The target is a toxin from Micrococcales.

Target sequence: MSITWSSAAGKHGIARDEVIFAMSRAHLVVDPFGPRRAGRLRPPALYIGPSRSGTLEILAMHEPPRHIFVFHVMRLRHSTAAAVGYEGEGT

Starting nanobody, numbered sequentially along the chain: QVQLQESGGGLVQAGGSLRLSCAASGYTSSINNMGWYRQAPGKEREFVAAINRGGPTGYADSVKGRFTISRDNAKNTVYLQMNSLKPEDTAVYYCAARVFLSTTSPYWGQGTQVTVSS

Computed backbone of the complex, before any changes:
């Protein structure tokens, strides 16, 4: 498993080790999440998972067989939770 | 190394109910997330519902309040209870299982047809 990161993934100050923990312990994974975005080969995956910074929402491109590109990380927003009907921790 | 078998699809009138089952076999101890997706003719496969091994669930907005996902860990089986069915729910329903440490791709079942007539 290899992971790469966009510059935007660091925008909200959440450390990469926190993101990896949140993905490994995810409360919910939705893949595919939504339609393909313009210029992308596949829809993204959504992870909702725990961290010491609170519950996170994480968007990543899954690039089979063993590569993940993380391009969005922040604390879980109500709109994201609502989009997937998630009512667990962090809502 | 994980096989998924869906069952319970069929023809039902609008307002009716169906219960889908997805039985997992093979290397099932590593499955941490299971879910249901659907694909209608001419559309992309879309998320319906997901459940984590620990219990948390999620639902697409279009099915909230009508569909319920549940899990029997002893049987390695996930269920989708579909109530108040609408013609718009007509699709092939696919079970997916995710093994965190193995691959980025989920394992998929073969699909089961659900047809809702008016």
């Amino acid at each position: 498993m290899s992971i790469t990161w966009s510059s935007a993934a660091g925008k909200h100050g959440i450390a990469r080790d926190e993101v990896i923990f949140a993905m490994s312990r995810a409360h919910l994974v939705v893949d595919p999440f939504g339609p393909r975005r313009a210029g992308r080969l596949r829809p993204p995956a959504l992870y909702i998972g725990p961290s010491r910074s609170g519950t996170l929402e994480i968007l990543a491109m899954h690039e089979p067989p063993r590569h993940i590109f993380v391009f969005h990380v922040m604390r879980l927003r109500h709109s994201t939770a609502a989009a997937v009907g998630y009512e667990g921790e962090g809502t | 190394q994980v096989q998924l078998q869906e069952s319970g699809g069929g023809l039902v009138q609008a307002g009716g109910s169906l219960r889908l089952s997805c039985a997992a076999s093979g290397y099932t101890s590593s499955i941490n997330n299971m879910g249901w997706y659907r694909q209608a003719p001419g559309k992309e496969r879309e998320f319906v519902a997901a459940i984590n091994r620990g219990g948390p669930t999620g639902y697409a907005d279009s099915v909230k309040g009508r569909f319920t996902i549940s899990r029997d860990n002893a049987k390695n089986t996930v269920y989708l209870q579909m109530n108040s069915l609408k013609p718009e729910d007509t699709a092939v329903y696919y079970c997916a299982a995710r093994v965190f440490l193995s691959t980025t791709s989920p394992y998929w079942g073969q699909g089961t047809q659900v047809t809702v007539s008016s």

Every structure and binding effect below is a computed prediction, not a measurement.

## Variant 1: Gly58Leu

Judge the nanobody's Gly58Leu variant: does binding to the target drop?

Prediction: Yes, it drops steeply. Gly58, in CDR2, lies lightly against target residues Leu28, Val84, Gly85 and Tyr86. With leucine there, no reliable binding arrangement emerges, probably because the side chain has no room. The starting nanobody remains the working design.

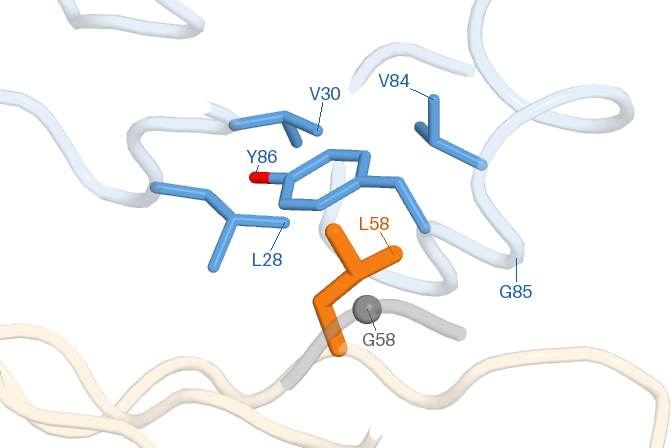
Gly58Leu near target Leu28, Val84 and Tyr86, with the old residue gray, the new one orange and the target's residues blue. Throughout, dashed lines are the polar contacts of just the one model drawn; the text follows the consensus of the predictions, so the two can differ.

## Variant 2: Asn52Leu and Gly58Ser

Is Asn52Leu with Gly58Ser deleterious to binding?

Prediction: Yes, severely. Asn52, in CDR2, hydrogen-bonds to the backbone of target Ala26 and rests against His27, whereas the variant cannot be placed with confidence. Leucine's side chain cannot make that bond, and serine may crowd position 58; either could be responsible.

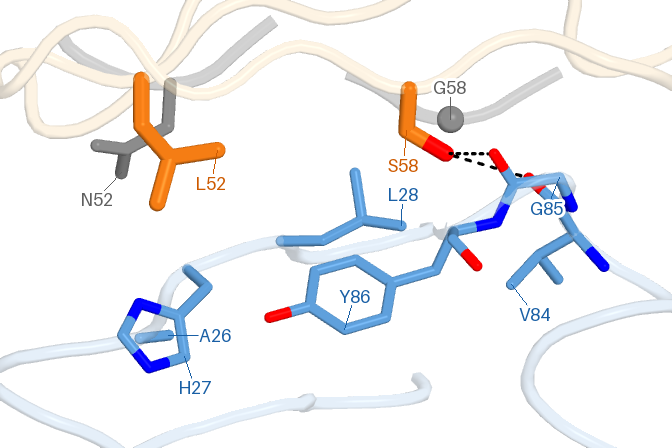
Asn52Leu and Gly58Ser beside target Ala26 to Leu28 and Val84 to Tyr86.

## Variant 3: Ala50Tyr

Rate Ala50Tyr for its effect on binding.

Prediction: Very harmful, most likely. Ala50, in CDR2, just brushes target Leu28 and Val29, and tyrosine leaves no credible complex. An aromatic ring presumably overfills a space that suits a methyl group.

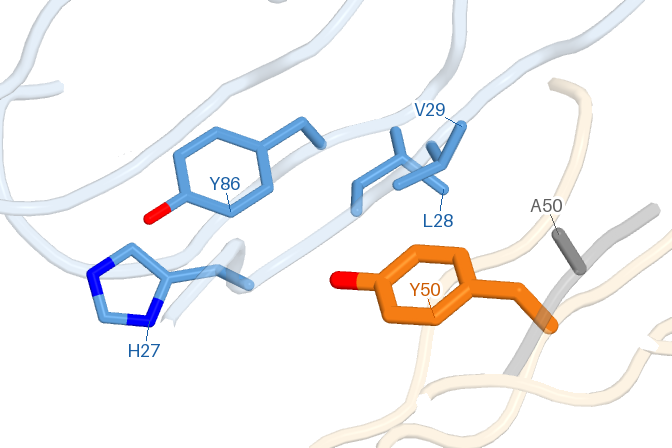
Ala50Tyr with target His27, Leu28, Val29 and Tyr86.

## Variant 4: Leu101Tyr

Judge the Leu101Tyr variant: does binding drop?

Prediction: No, it holds about steady. Leu101, in CDR3, has no consistent partner, while tyrosine reaches target Ser24. Elsewhere, binder Arg98 gains a hydrogen bond to target Tyr47, but binder Pro56 and Thr104 lose packing. The gains and losses may cancel, and the working design keeps leucine.

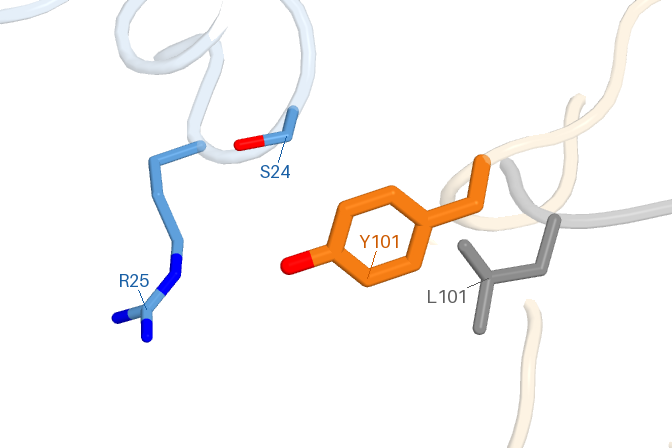
Leu101Tyr beside target Ser24 and Arg25.

## Variant 5: Thr57Tyr and Thr104Ile

Is Thr57Tyr with Thr104Ile deleterious to binding?

Prediction: Yes, strongly. Thr57, in CDR2, skims target Leu28 and Gly85 to Glu87. Thr104, in CDR3, nestles against target Met1, His62, Arg66 and Ile68, its hydroxyl bonding to the Pro65 backbone. The variant has no dependable binding position. Losing that hydroxyl is a plausible cause, though the two mutations are not separated.

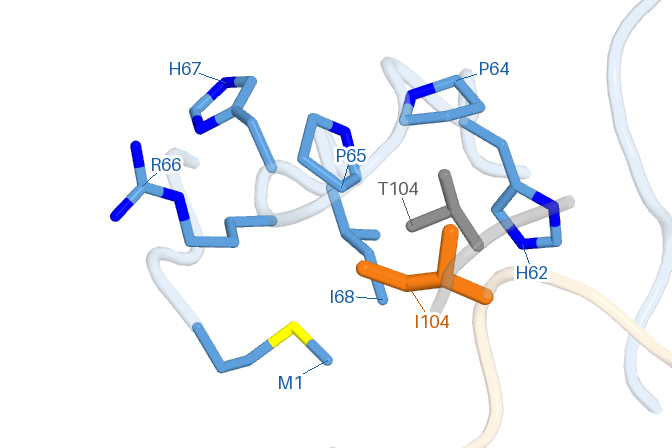
Thr104Ile among target Met1, His62 and Pro64 to Ile68.

## Variant 6: Tyr59Phe

Rate Tyr59Phe as a modification to the binder.

Prediction: Neutral, most likely. Both residues at this CDR2 position form backbone-to-backbone hydrogen bonds with target Val84 and Gly85, so the ring's hydroxyl appears dispensable. The working design keeps tyrosine.

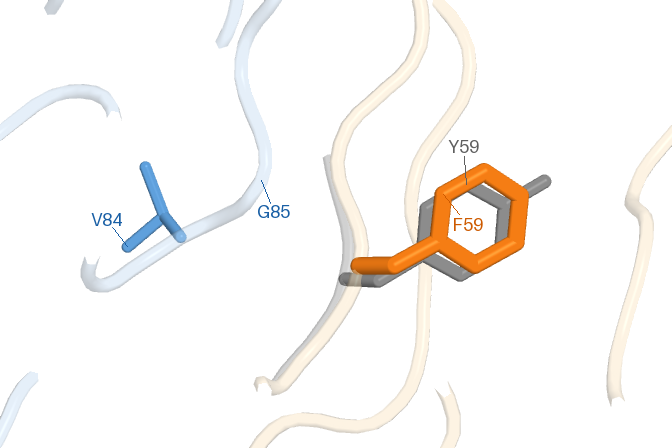
Tyr59Phe alongside target Val84 and Gly85.

## Variant 7: Thr103Ile and Ser105Gly

Judge Thr103Ile together with Ser105Gly: does binding drop?

Prediction: No, it climbs. In CDR3, Thr103 only grazes target Pro65, whereas isoleucine lies along Pro65, Arg66, His67 and Ile68. Glycine gives up Ser105's faint contact with target Pro64. Binder Pro106 and Trp108 also gain packing, while Arg98 and Thor104 lose some. A larger nonpolar surface or a more pliable loop could explain the gain, and both mutations enter the working design.

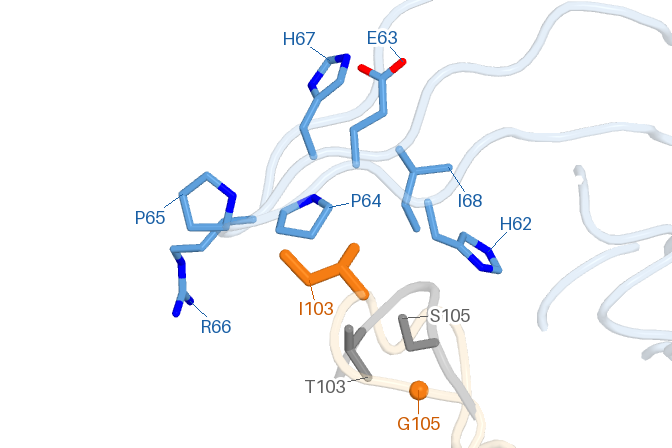
Thr103Ile and Ser105Gly by target His62 to Ile68, with the old binder overlaid on the new pose.

## Variant 8: Phe100Val

Is Phe100Val deleterious to binding of the target?

Prediction: No; it is advantageous. At this CDR3 position, phenylalanine and valine both sit against target Ser24, so the contacts do not explain the gain. Valine joins the working design.

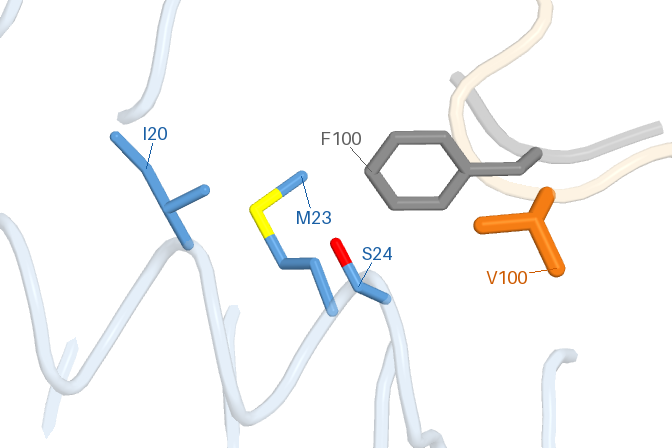
Phe100Val near target Ile20, Met23 and Ser24.

## Variant 9: Ile103Leu

Rate Ile103Leu for its effect on binding.

Prediction: Harmful, most likely. Leucine retains contact with target Ile68 and picks up Met1, but leaves Pro65, Arg66 and His67. The two side chains are similarly hydrophobic, which suggests that their branching matters here. Isoleucine stays.

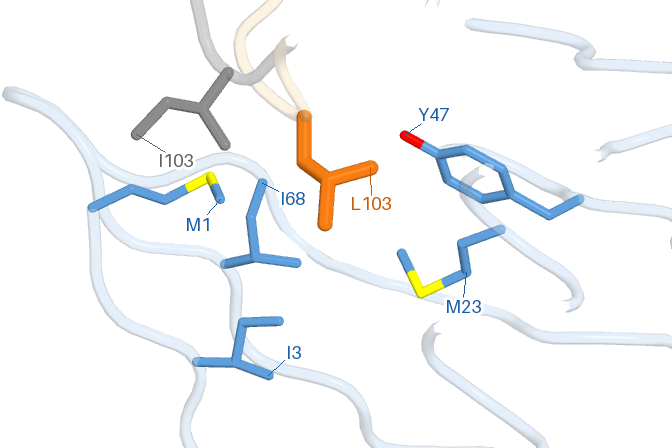
Ile103Leu near target Met1, Met23, Tyr47 and Ile68, with the old binder overlaid on the new pose.

## Variant 10: Ile103Ser

Judge the Ile103Ser variant: does binding drop?

Prediction: No, it stays roughly level. Serine still touches target Arg66 and His67, and hydrogen-bonds to the backbone from Pro65 to His67. These polar contacts may compensate for lost hydrophobic packing. The working design retains isoleucine.

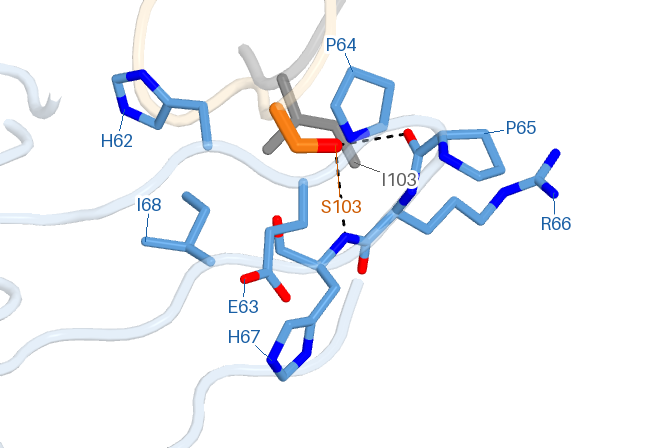
Ile103Ser beside target His62 to Ile68.

## Variant 11: Asn32Gly and Thr57Tyr

Is Asn32Gly with Thr57Tyr deleterious to binding?

Prediction: Yes, deleterious. In CDR1, glycine loses Asn32's light contact with target Ala26 and Val29, while Tyr57 skims the same residues as threonine. Binder Asn52 also loses its bond to target Ala26, and binder Arg98 its packing against target Asp31. These losses may explain the decline, but neither mutation can be singled out, and neither is kept.

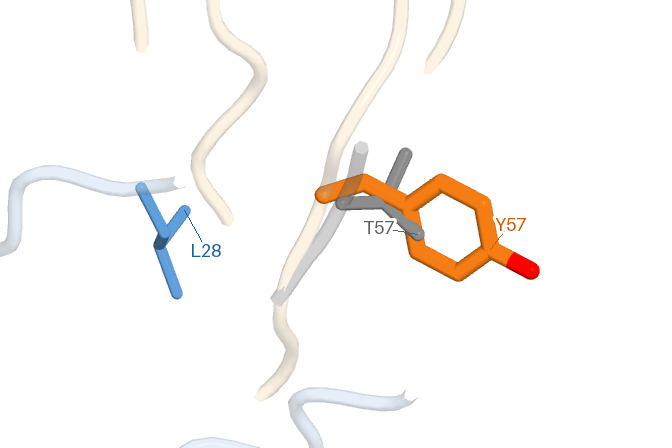
Thr57Tyr next to target Leu28.

## Variant 12: Val99Leu

Rate Val99Leu as a modification to the binder.

Prediction: Beneficial, most likely. Val99, in CDR3, makes no lasting contact, and leucine only brushes target Ser24, but the nanobody shifts. Binder Asn32 and Asn33 now hydrogen-bond to the target's Ala26 backbone, and framework Phe47 trades target Val84 for Leu28, while some packing against target Val29 and Pro32 is lost. The benefit seems indirect, and leucine enters the working design.

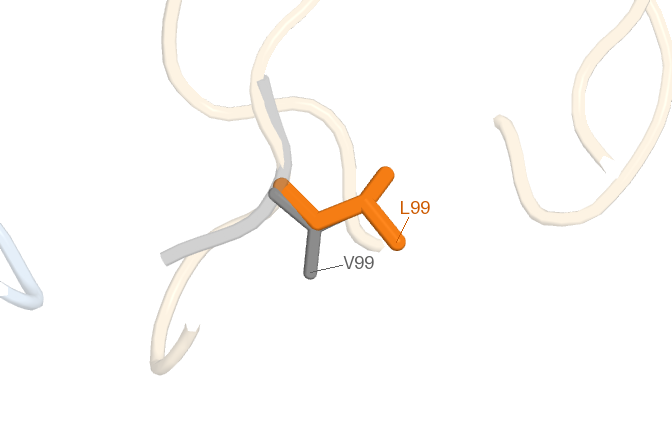
Val99Leu, with the old binder overlaid on the new pose and no target residue near enough to draw.

## Variant 13: Gly58Leu

Judge Gly58Leu in the present working design: does binding drop?

Prediction: Yes, sharply. Gly58 still lies close to target Leu28 and Val84 to Tyr86, and leucine again yields no trustworthy complex. The shift has apparently opened no extra room, and glycine stays.

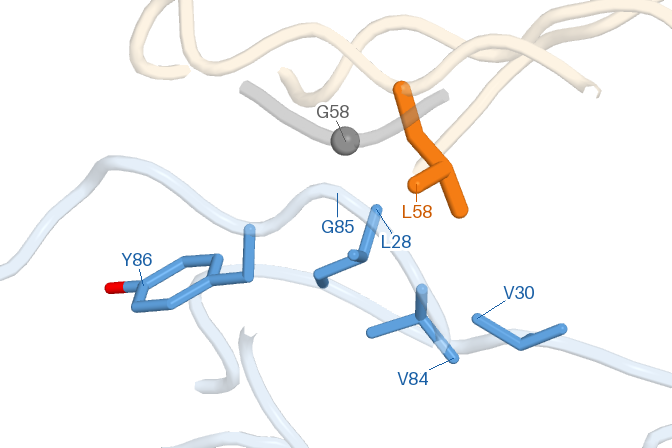
Gly58Leu among target Leu28, Val30 and Val84 to Tyr86.

## Variant 14: Arg98Lys

Is Arg98Lys deleterious to binding of the target?

Prediction: Yes, severely. At this CDR3 position, lysine preserves arginine's contact with target Val29 and adds Tyr47. Among other rearrangements, binder Pro56 loses target His27 and Gly88, and binder Phe47 slips from target Leu28 back to Val84. Positive charge alone seems insufficient; arginine's longer, flat-ended side chain may help seat the nanobody. Arginine stays.

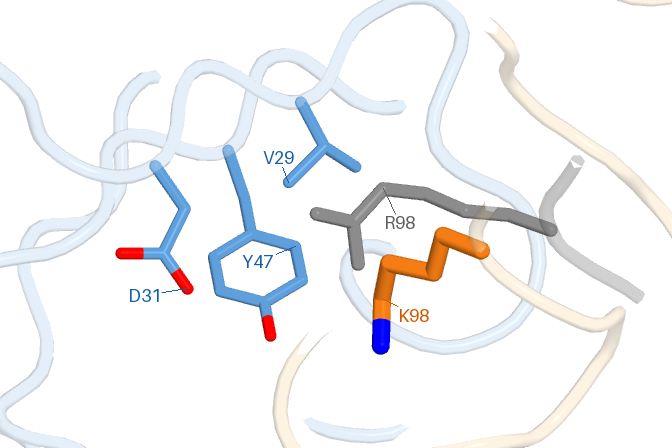
Arg98Lys with target Val29, Asp31 and Tyr47.

## Variant 15: Asn32Leu and Val100Thr

Rate Asn32Leu with Val100Thr for their effect on binding.

Prediction: Harmful, most likely. Leucine exchanges Asn32's hydrogen bond to the target's Ala26 backbone for packing against Arg25. Threonine, like Val100, only grazes target Ser24 and Arg25. The lost bond may be the cost, though added polarity at position 100 could contribute. Neither mutation is adopted.

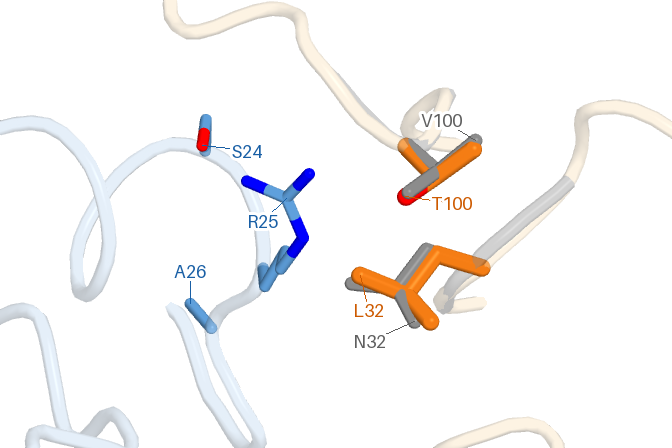
Asn32Leu and Val100Thr near target Ser24, Arg25 and Ala26.

## Variant 16: Asn33His

Judge the Asn33His variant: does binding drop?

Prediction: Yes, it drops a long way. Histidine keeps this CDR1 position's bond to the target's Ala26 backbone and adds packing from Ala26 to Val29. Despite some gains elsewhere, binder Asn32 loses its own bond to Ala26, and binder Phe47 and Pro56 lose target Leu28 and Gly88, respectively. The larger ring may displace its neighbors, and asparagine stays.

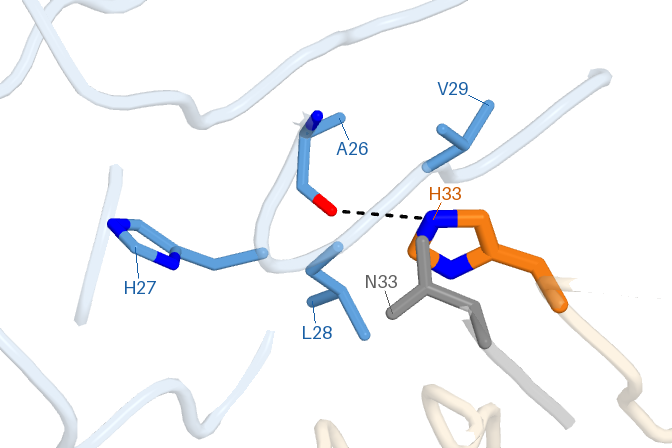
Asn33His against target Ala26 to Val29.

## What the target wants

The best design is variant 12, which carries Val99Leu, Phe100Val, Thr103Ile and Ser105Gly. It is predicted to bind far better than the starting nanobody, through a confidently modeled interface.

Final sequence: QVQLQESGGGLVQAGGSLRLSCAASGYTSSINNMGWYRQAPGKEREFVAAINRGGPTGYADSVKGRFTISRDNAKNTVYLQMNSLKPEDTAVYYCAARLVLSITGPYWGQGTQVTVSS

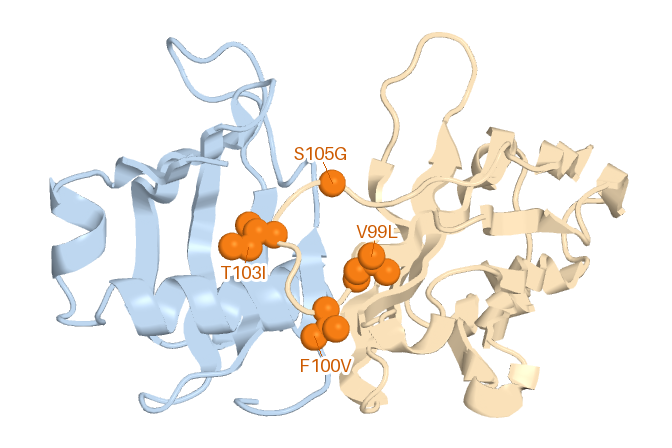
The final complex, with the target pale blue, the binder pale orange and the mutated side chains as orange spheres.

The predictions favor a binder that hydrogen-bonds to the target's exposed backbone. Binder Asn32, Asn33 and Asn52 converge on target Ala26, where compact polar side chains appear suitable. The binder's own backbone pairs Thr57 with target Glu87, Tyr59 with Val84 and Gly85, and Leu101 with Ser24. In the framework, aromatic Tyr37 meets target Asp31, and Phe47 covers target Leu28 and Val30.

In CDR3, the predictions favor arginine at 98, leucine at 99, valine at 100, and isoleucine at 103 paired with glycine at 105. Ile103 ends up against target Met1, Met23, Ser24, Tyr47 and Ile68, a largely nonpolar patch, although serine does about as well in an earlier pose.

The predictions argue against bulk at binder positions 50 and 58, histidine at 33, lysine at 98 and leucine at 103. They also favor keeping Asn32, Asn52 and Thr104, though that evidence comes only from paired mutations.